Q: What chemical problem does this site on the archease domain-containing protein from Encephalitozoon pose?

A: It offers an exposed strand edge, whose backbone needs hydrogen-bond partners, beside a helix that mixes greasy and acidic side chains. A binder has to replace the water around those polar groups while covering the nonpolar ones. Every structure and outcome discussed here is computed, and none is measured in an assay.

Q: The target sequence is: MQGTSHTAMRATAGKSLESIEFLDHPADIQMHCTASSLPELYEVAIKGMMSCSVRISATDRRLGRVELSETSDEMNMVGLLTHFMDLMYGEGLVVTEAAVLLRNGLLVCDYAVTSGSRCQSLCEIKAVTLCGLRVFEEDGIFHLYCIFDV

The starting minibinder, of 85 residues, is: MELEEAVREIVSRSRSVELVSFEQFRVPSRDEDGDELLVLSLTFRFLRTDSSLKNERYYRNEEELEEEADGILRFIRRFVRRRRR

The two are predicted to dock like this:
């Protein structure tokens, strides 16, 4: 059976307007995130993606930075999440901390990674898809819907 | 093969991504006075949209960077593959 037990998972990311929710989906993982600002929405999305893909056992800390500007907030989201997927699956590095700043059309993310060798894989994410991908603000709350191809 | 040369070879096969710069330099460590970190800074341009991505990695020294070279190349291969179409 695809997806096994399909109860949506809900996790609060530690701030009153931030949330992460994994929605029922027949084949893949759909994620919904909220945050009080767009920079925080990117940070919550990173946490959400990692929480469904890997159980972290941090043993070391290595720093990195990624700067990007895409044509839309949705494309910035895909670019940012894909960067961390490529770190994890290409280099074996799992993001554990991320701070996002938006300035002058540029997204800057300072982050920390740990070796994935001590982390436990929960599922493999093959892609952050464009299907159902939306970033929007409603009533002062920033929202993301995206689907991971697993 | 040297890391820069390998990265340029991988990216040269892409029709969607250009390597703008490959830089290595040292910066002061935020946590320790007098210590330095080695930075590898890669800047890419996406030819279809004329947008860019810059990533930077921080290492203790050249030995650590050399140990991570194969992983960096795997990252680059994944990176250029995702940007094909």
């Amino acid at each position: 059976m695809q997806g096994t037990s399909h109860t949506a998972m809900r996790a609060t990311a530690g701030k009153s307007l931030e949330s992460i929710e994994f929605l029922d989906h027949p084949a893949d993982i759909q994620m919904h995130c909220t945050a009080s600002s767009l920079p925080e929405l990117y940070e919550v999305a990173i946490k959400g993606m990692m929480s469904c893909s890997v159980r972290i056992s941090a043993t070391d800390r290595r720093l990195g930075r990624v700067e990007l500007s895409e044509t839309s907030d949705e494309m910035n989201m895909v670019g940012l999440l894909t960067h961390f997927m490529d770190l994890m699956y290409g280099e074996g590095l799992v993001v554990t901390e991320a701070a996002v700043l938006l300035r002058n059309g540029l997204l800057v993310c300072d982050y920390a990674v740990t070796s994935g060798s001590r982390c436990q894989s929960l599922c493999e994410i093959k892609a952050v898809t464009l299907c159902g991908l939306r970033v929007f603000e409603e009533d002062g709350i920033f929202h993301l819907y995206c689907i991971f191809d697993v | 093969m040297e890391l820069e040369e390998a990265v340029r070879e991988i990216v040269s096969r892409s029709r969607s991504v250009e390597l703008v710069s490959f830089e290595q330099f040292r910066v002061p460590s935020r946590d320790e006075d007098g210590d330095e970190l080695l930075v590898l800074s890669l800047t890419f341009r996406f030819l279809r949209t004329d947008s860019s991505l810059k990533n930077e990695r921080y290492y203790r020294n050249e030995e650590e960077l050399e140990e991570e070279a194969d992983g960096i190349l795997r990252f680059i291969r994944r990176f250029v593959r995702r940007r094909r179409r």

How do they meet?

A: The binder's third strand, from Ser51 to Tyr58, runs along target Leu63 to Glu70, pairing backbone to backbone. Its second helix lies against target Thr82 to Glu91. Each mutant is made from the best design so far, the incumbent, and compared with it. Residues belong to the binder unless I assign them to the target.

Q: What comes of isoleucine 72 to arginine with arginine 83 to glutamine, both in the second helix?

A: The pair is predicted to be very harmful. Ile72 only grazes target Glu91, while Arg83 forms a salt bridge with target Glu70. The mutant cannot be placed reliably, so its contacts are unknown. Putting charge at a nonpolar position or removing the bridge could be responsible.

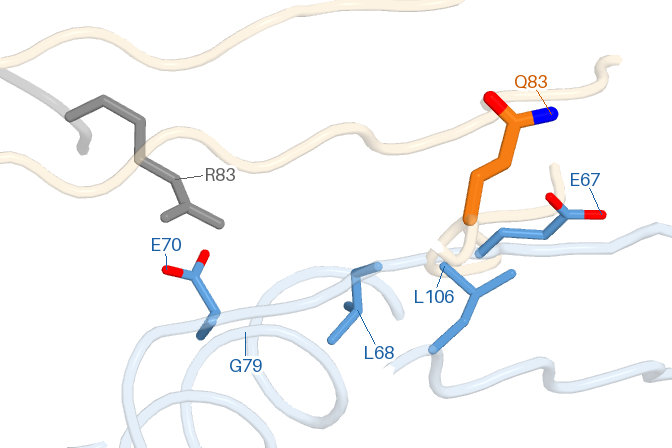
Arginine 83 to glutamine is overlaid on the earlier pose near target Leu68 and Glu70, with the old side chain gray, the new one orange and target residues blue. Dashes in these pictures mark polar contacts in a single prediction; some don't hold up in repeat predictions, and the text doesn't count them.

Q: And leucine 53 to lysine, tyrosine 58 to alanine and arginine 78 to glutamine?

A: The modelled interaction gets much weaker, with no dependable pose. In the incumbent's strand, Leu53 rests on target Val66 and Leu68, and Tyr58 on target Leu63 and Gly64. From the helix, Arg78 pairs with target Asp86. The mutant gives up greasy surface and a complementary charge together, so the blame cannot be divided.

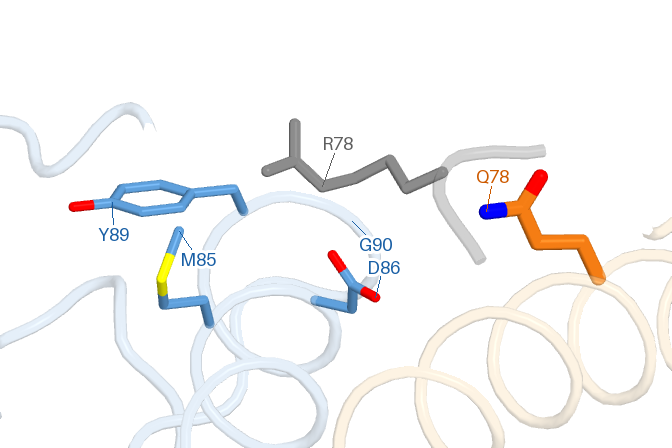
Arginine 78 to glutamine is overlaid on the earlier pose beside target Asp86 and Tyr89.

Q: What about asparagine 55 to aspartate and arginine 57 to glutamine, in the third strand?

A: The predicted effect is strongly negative. Asn55 lies against target His83, and Arg57 bridges to target Glu91, but the mutant finds no convincing placement. Both substitutions make the strand more negative, which plausibly suits the acidic target helix poorly.

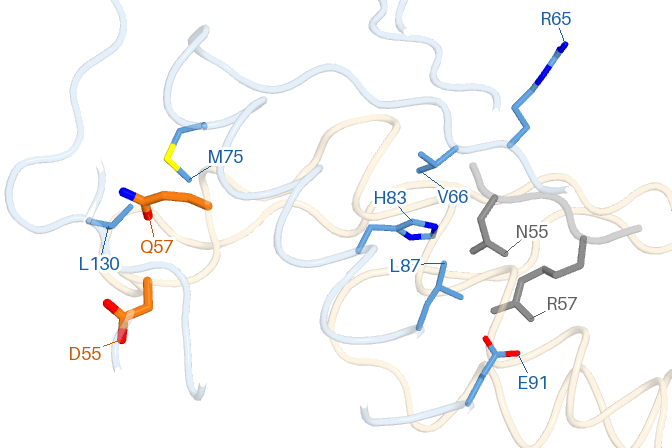
Asparagine 55 to aspartate and arginine 57 to glutamine are overlaid on the earlier pose near target His83 and Glu91.

Q: How do aspartate 31 to glutamate, leucine 53 to methionine and phenylalanine 75 to tyrosine fare?

A: They are predicted to boost binding, and this mutant becomes the incumbent. In a loop, the longer Glu31 reaches target Arg61, where aspartate has no lasting partner. Met53 keeps leucine's packing on target Val66 and Leu68. Tyr75, in the second helix, still sits against target His83, Asp86, Leu87 and Glu91, and adds a hydrogen bond to that histidine. Meanwhile Asn55 loses its packing on target His83, and Arg82 its hydrogen bond to the backbone of target Lys126. The new polar contacts may outweigh those losses, but no substitution earns the credit alone.

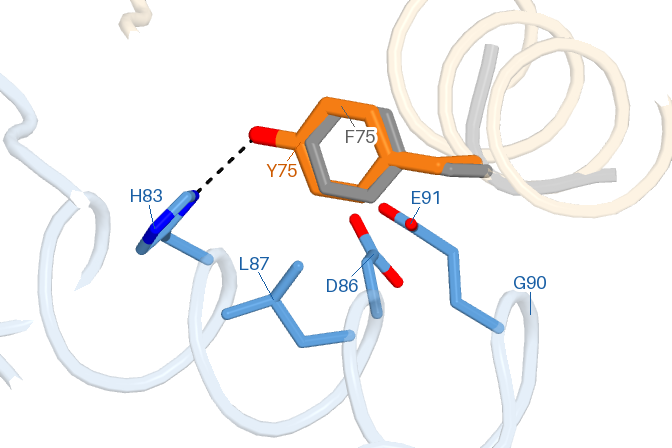
Phenylalanine 75 to tyrosine is shown among target His83, Asp86, Leu87 and Glu91.

Q: What follows from serine 51 to tyrosine, glutamate 68 to tyrosine and arginine 74 to glutamate?

A: They are predicted to be severely deleterious, leaving no trustworthy pose. In the incumbent, Ser51 hydrogen-bonds to target Glu70. Along the helix, Glu68 pairs with target Arg62, and Arg74 donates a hydrogen bond to the backbone of target Gly90. Bulky rings may not fit these roles, and glutamate cannot replace arginine as a donor.

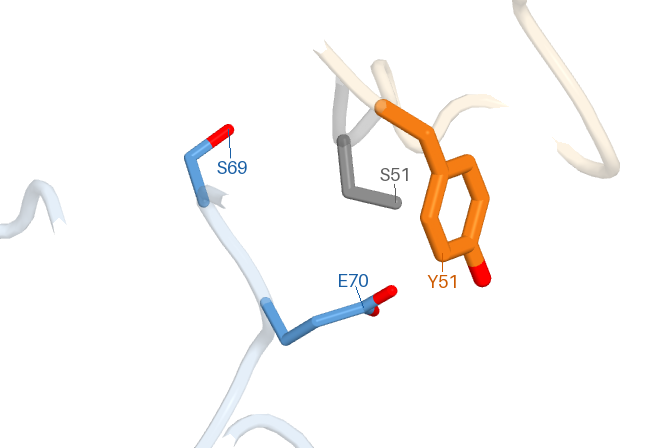
Serine 51 to tyrosine is overlaid on the earlier pose beside target Ser69 and Glu70.

Q: And serine 51 to glycine with tyrosine 58 to phenylalanine, at opposite ends of the paired strand?

A: This is predicted to diminish binding greatly. The binder adopts a different pose, in which position 51 no longer holds target Glu70 and position 58 leaves target Leu63 and Gly64. Each substitution removes a hydroxyl, and glycine also loosens the backbone, which might unsettle the pairing.

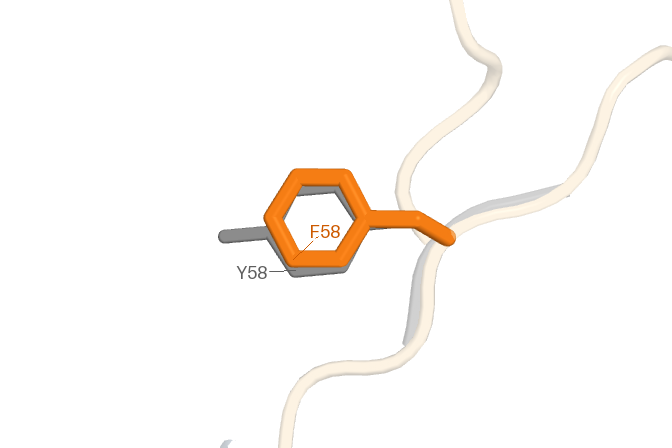
Tyrosine 58 to phenylalanine is shown with the old binder overlaid on the mutant's pose.

Q: What about serine 51 to glycine with arginine 13 to alanine?

A: Again the predicted effect is strongly negative, and the pose changes. Position 13, in the first helix, has no persistent target contact before or after, whereas Gly51 loses serine's hold on target Glu70. Suspicion falls on the shared glycine.

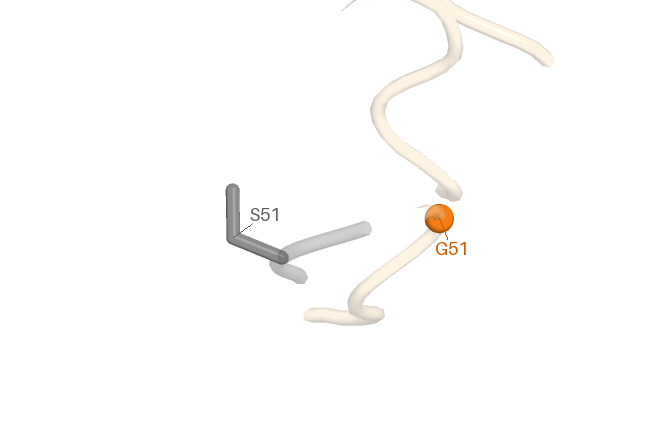
Serine 51 to glycine is shown with the old binder overlaid on the mutant's pose.

Q: How about methionine 53 to histidine and arginine 83 to phenylalanine?

A: The pair is predicted to be neutral, so the incumbent stays. His53 covers target Val66 and Leu68 as methionine does, suggesting that a ring can serve there. Phe83 gives up the salt bridge to target Glu70, which appears dispensable in this combination.

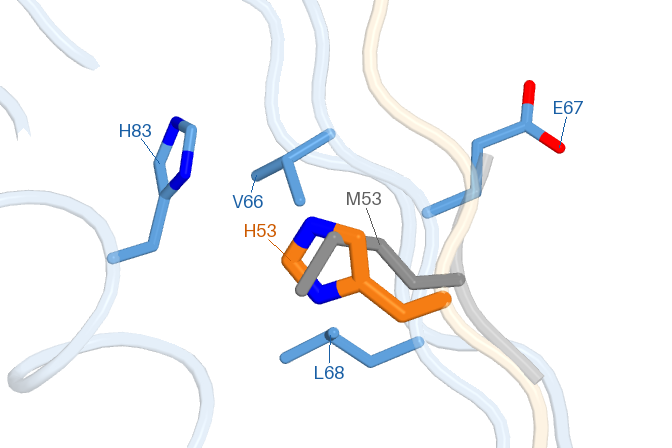
Methionine 53 to histidine is shown with target Val66, Leu68 and His83.

Q: What do tyrosine 75 to phenylalanine and phenylalanine 79 to methionine do in the second helix?

A: The modelled interaction is about unchanged, and neither is kept. Phe75 retains the ring's packing but lacks the hydrogen bond to target His83. Position 79 only brushes target Asp86 either way, and Tyr59 slips off target Arg62. The ring at 75 may matter more than its hydroxyl, unless Met79 offsets a loss.

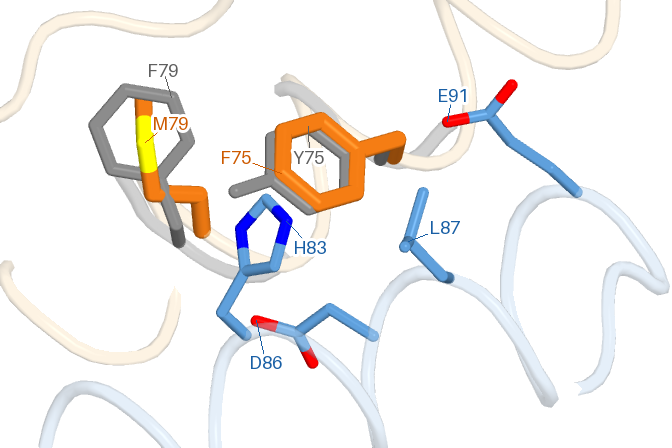
Tyrosine 75 to phenylalanine and phenylalanine 79 to methionine are shown with target His83, Asp86 and Leu87.

Q: And glutamate 31 to serine, lysine 54 to methionine and arginine 82 to glutamate?

A: Together they are predicted to be harmless, without displacing the incumbent. Ser31 drops the bridge to target Arg61, and Glu82 puts a like charge beside target Asp86, arginine's former partner. On the strand, Met54 keeps the backbone bond and packing with target Glu67 and also leans on target Arg65, while Asn55 settles against target Val66 and His83. Added packing may balance the poorer electrostatics.

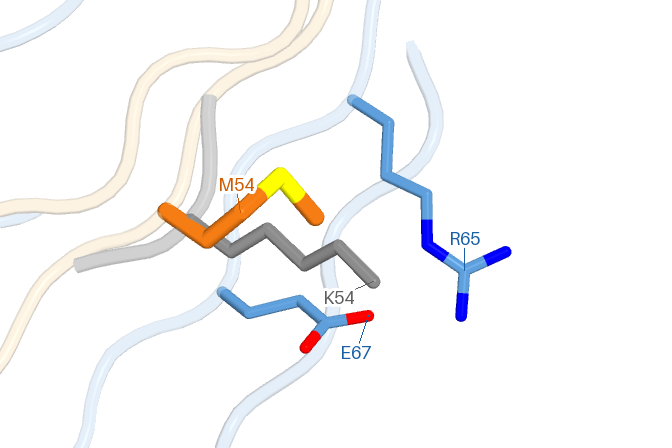
Lysine 54 to methionine is shown with target Arg65 and Glu67.

Q: What of asparagine 55 to threonine with phenylalanine 79 to methionine?

A: This is predicted to be beneficial, and both pass into the new incumbent. Thr55 skims target Arg65 and His83, as asparagine does, and now target Val66 too. Met79 stays at the fringe of target Asp86. Glu56 gains packing on target Arg65, while Tyr59 loses it on target Arg62. These small shifts hardly explain the gain, though threonine's branched side chain generally favors strands and may steady this one.

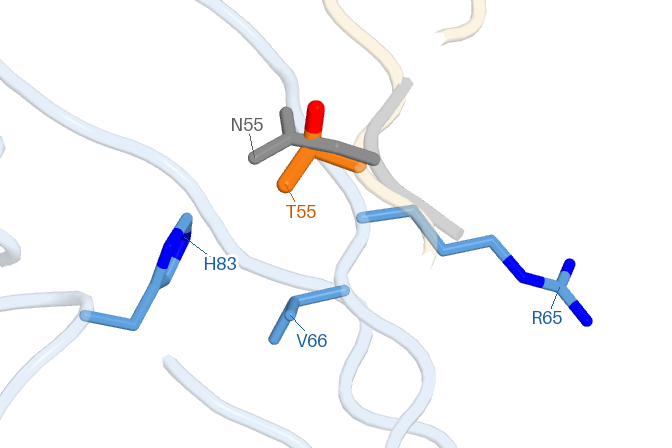
Asparagine 55 to threonine is shown with target Arg65, Val66 and His83.

Q: How do glutamine 24 to valine and tyrosine 58 to phenylalanine compare?

A: They are predicted to be neutral and are not adopted. Position 24, in the first strand, stays out of the interface. Phe58 preserves the backbone bond to target Leu63 and the packing on target Leu63 and Gly64, although Glu56 stops resting on target Arg65. The hydroxyl at 58 looks unnecessary, which further implicates Gly51 in the earlier pairing with Phe58.

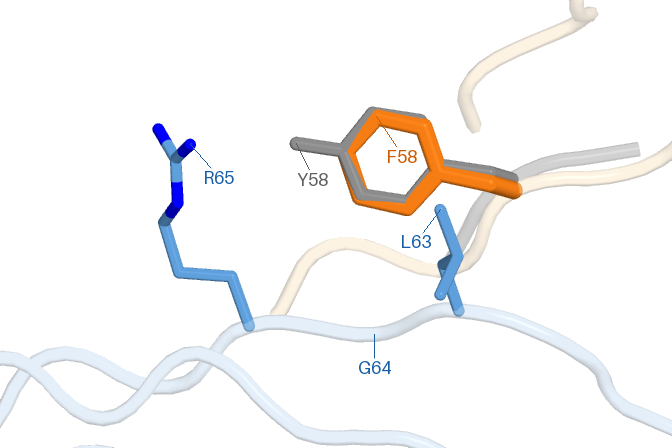
Tyrosine 58 to phenylalanine is shown with target Leu63, Gly64 and Arg65.

Q: What about threonine 55 to valine, glycine 71 to histidine and arginine 83 to lysine?

A: The modelled interaction gets weaker. Val55 now presses on target His83, and His71, in the second helix, on target Glu91. However, Lys83 does not keep the bridge to target Glu70, Tyr58 loses its backbone bond to target Leu63, and Glu64 its bridge to target Arg62. Glu56 also loses its packing on target Arg65. Perhaps bulk at 71 levers the partners apart, though it is not changed alone.

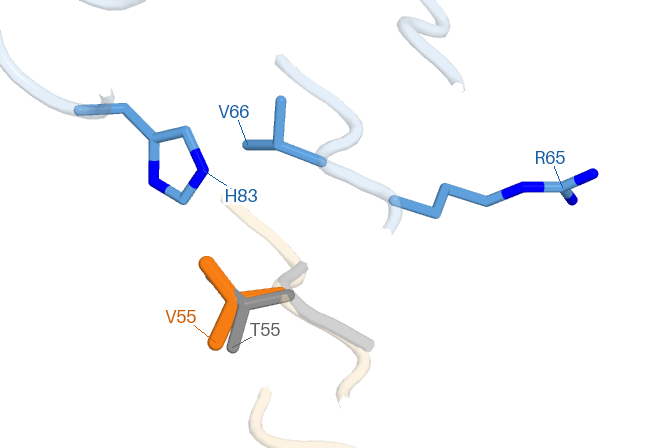
Threonine 55 to valine is shown with target Arg65, Val66 and His83.

Q: And isoleucine 10 to alanine, glutamate 56 to aspartate and glutamate 62 to glutamine?

A: The predicted effect is negligible, and the incumbent stands. Helical positions 10 and 62 engage the target in neither design. Asp56 keeps both the backbone bond and the packing with target Arg65, so a shorter acid seems sufficient.

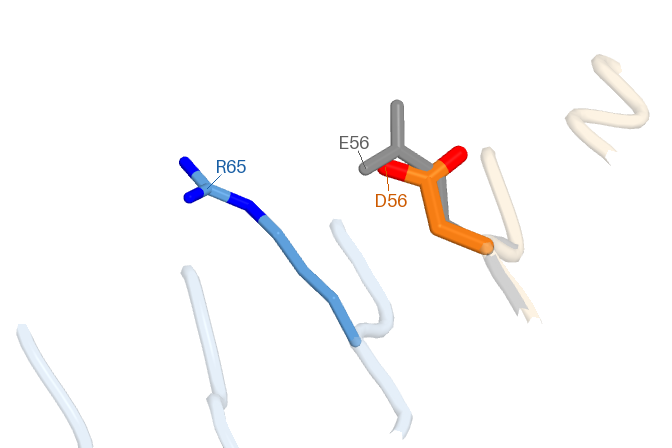
Glutamate 56 to aspartate is shown beside target Arg65.

Q: What happens with threonine 43 to valine and serine 51 to glycine?

A: They are predicted to be very harmful, and no clear binding arrangement emerges. Thr43, in the second strand, has no regular target partner, while Ser51 bonds to target Glu70. Losing the serine is the likelier cause, although an effect of Val43 on the fold remains possible.

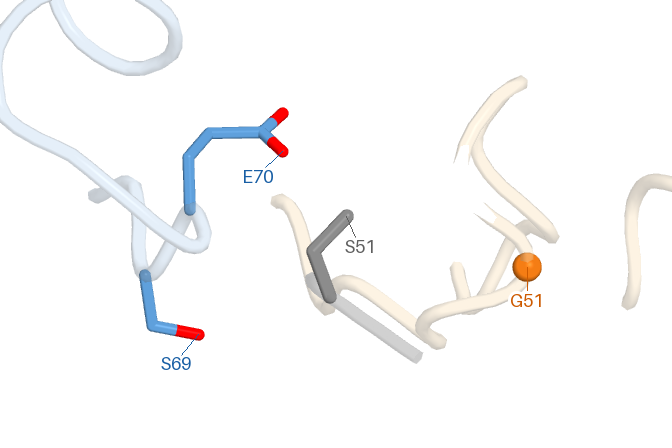
Serine 51 to glycine is overlaid on the earlier pose beside target Ser69 and Glu70.

Q: And serine 51 to glycine with glutamate 56 to aspartate?

A: The modelled interaction gets far weaker. The pose is too uncertain to trace the former contacts with target Glu70 and Arg65. Because Asp56 is tolerated in another mutant of this incumbent, Gly51 is the probable culprit, through either the missing hydrogen bond or extra flexibility.

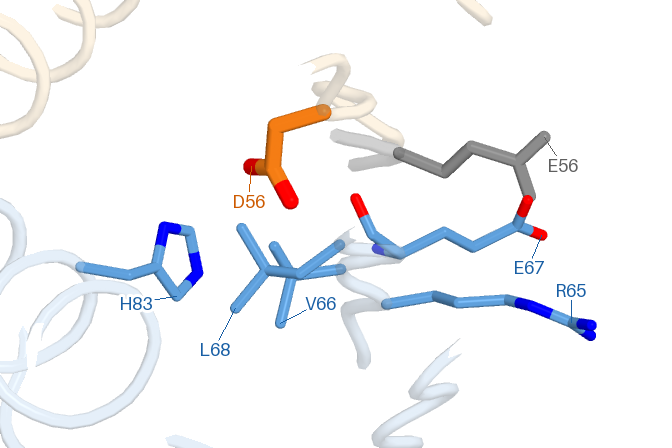
Glutamate 56 to aspartate is overlaid on the earlier pose near target Arg65, Val66 and Glu67.

Q: What about tyrosine 59 to phenylalanine and arginine 84 to serine?

A: They are predicted to be harmless but bring no gain. Neither strand position 59 nor helix position 84 holds the target before or after. Elsewhere, target Arg62 loses its bridge to Glu64 and its packing with Glu68. Like charges also approach, Arg57 nearing target Arg62 and Glu68 nearing target Glu91. Arg78 gains packing on target Asp86, but the contacts do not readily explain the even result.

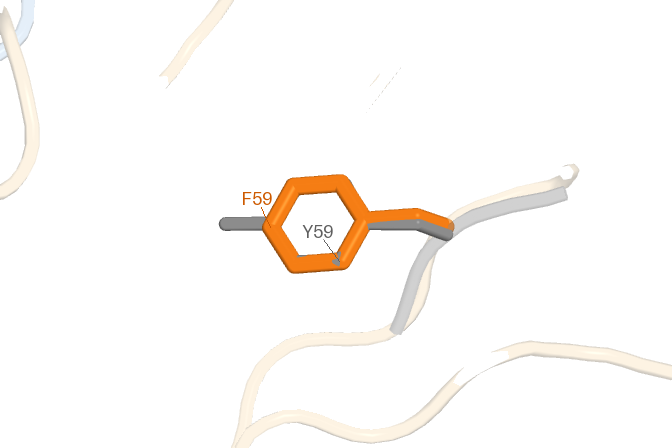
Tyrosine 59 to phenylalanine is shown in close-up.

Q: Which design comes out best overall?

A: It is the incumbent carrying Glu31, Met53, Thr55, Tyr75 and Met79. Its modelled interaction is far stronger than that of the starting design, and its interface is predicted with confidence.

Its sequence is: MELEEAVREIVSRSRSVELVSFEQFRVPSREEDGDELLVLSLTFRFLRTDSSMKTERYYRNEEELEEEADGILRYIRRMVRRRRR

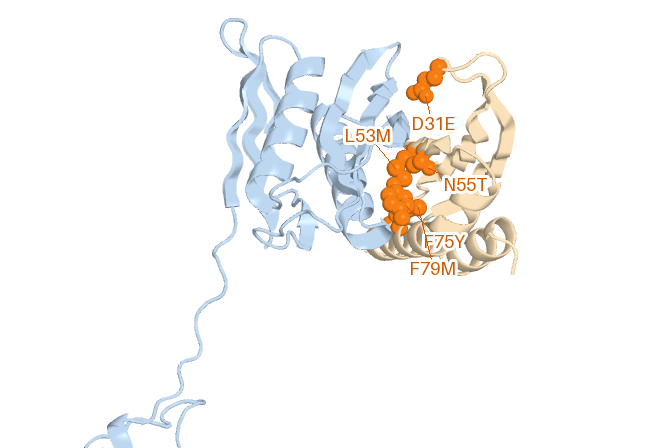
The whole final complex is shown with the target pale blue, the binder pale orange and side chains that differ from the start as orange spheres.

Q: So what does this target want from a binder?

A: The predictions favor a strand whose backbone at 52, 54, 56 and 58 pairs with target Ser69, Glu67, Arg65 and Leu63. They favor serine at 51 facing target Glu70, an uncharged packing residue at 53, and aromatic rings at 58 and 75, where the hydroxyls seem optional. Thr55 and Met79 are favored as a pair.

Around that core, the best design matches charges: Arg57 with target Glu91, Arg78 with target Asp86, and Glu64 and Glu68 with target Arg62, while Arg74 bonds to the backbone of target Gly90. None of these is tested alone. The bridges from 31, 82 and 83 appear more negotiable.

The predictions most consistently disfavor replacing Ser51, since every mutant with glycine or tyrosine there fares much worse. More tentatively, they argue against positive charge at 53 or 72, bulk at 71, and removing the arginines at 57, 74 and 78 that face the target's acidic helix.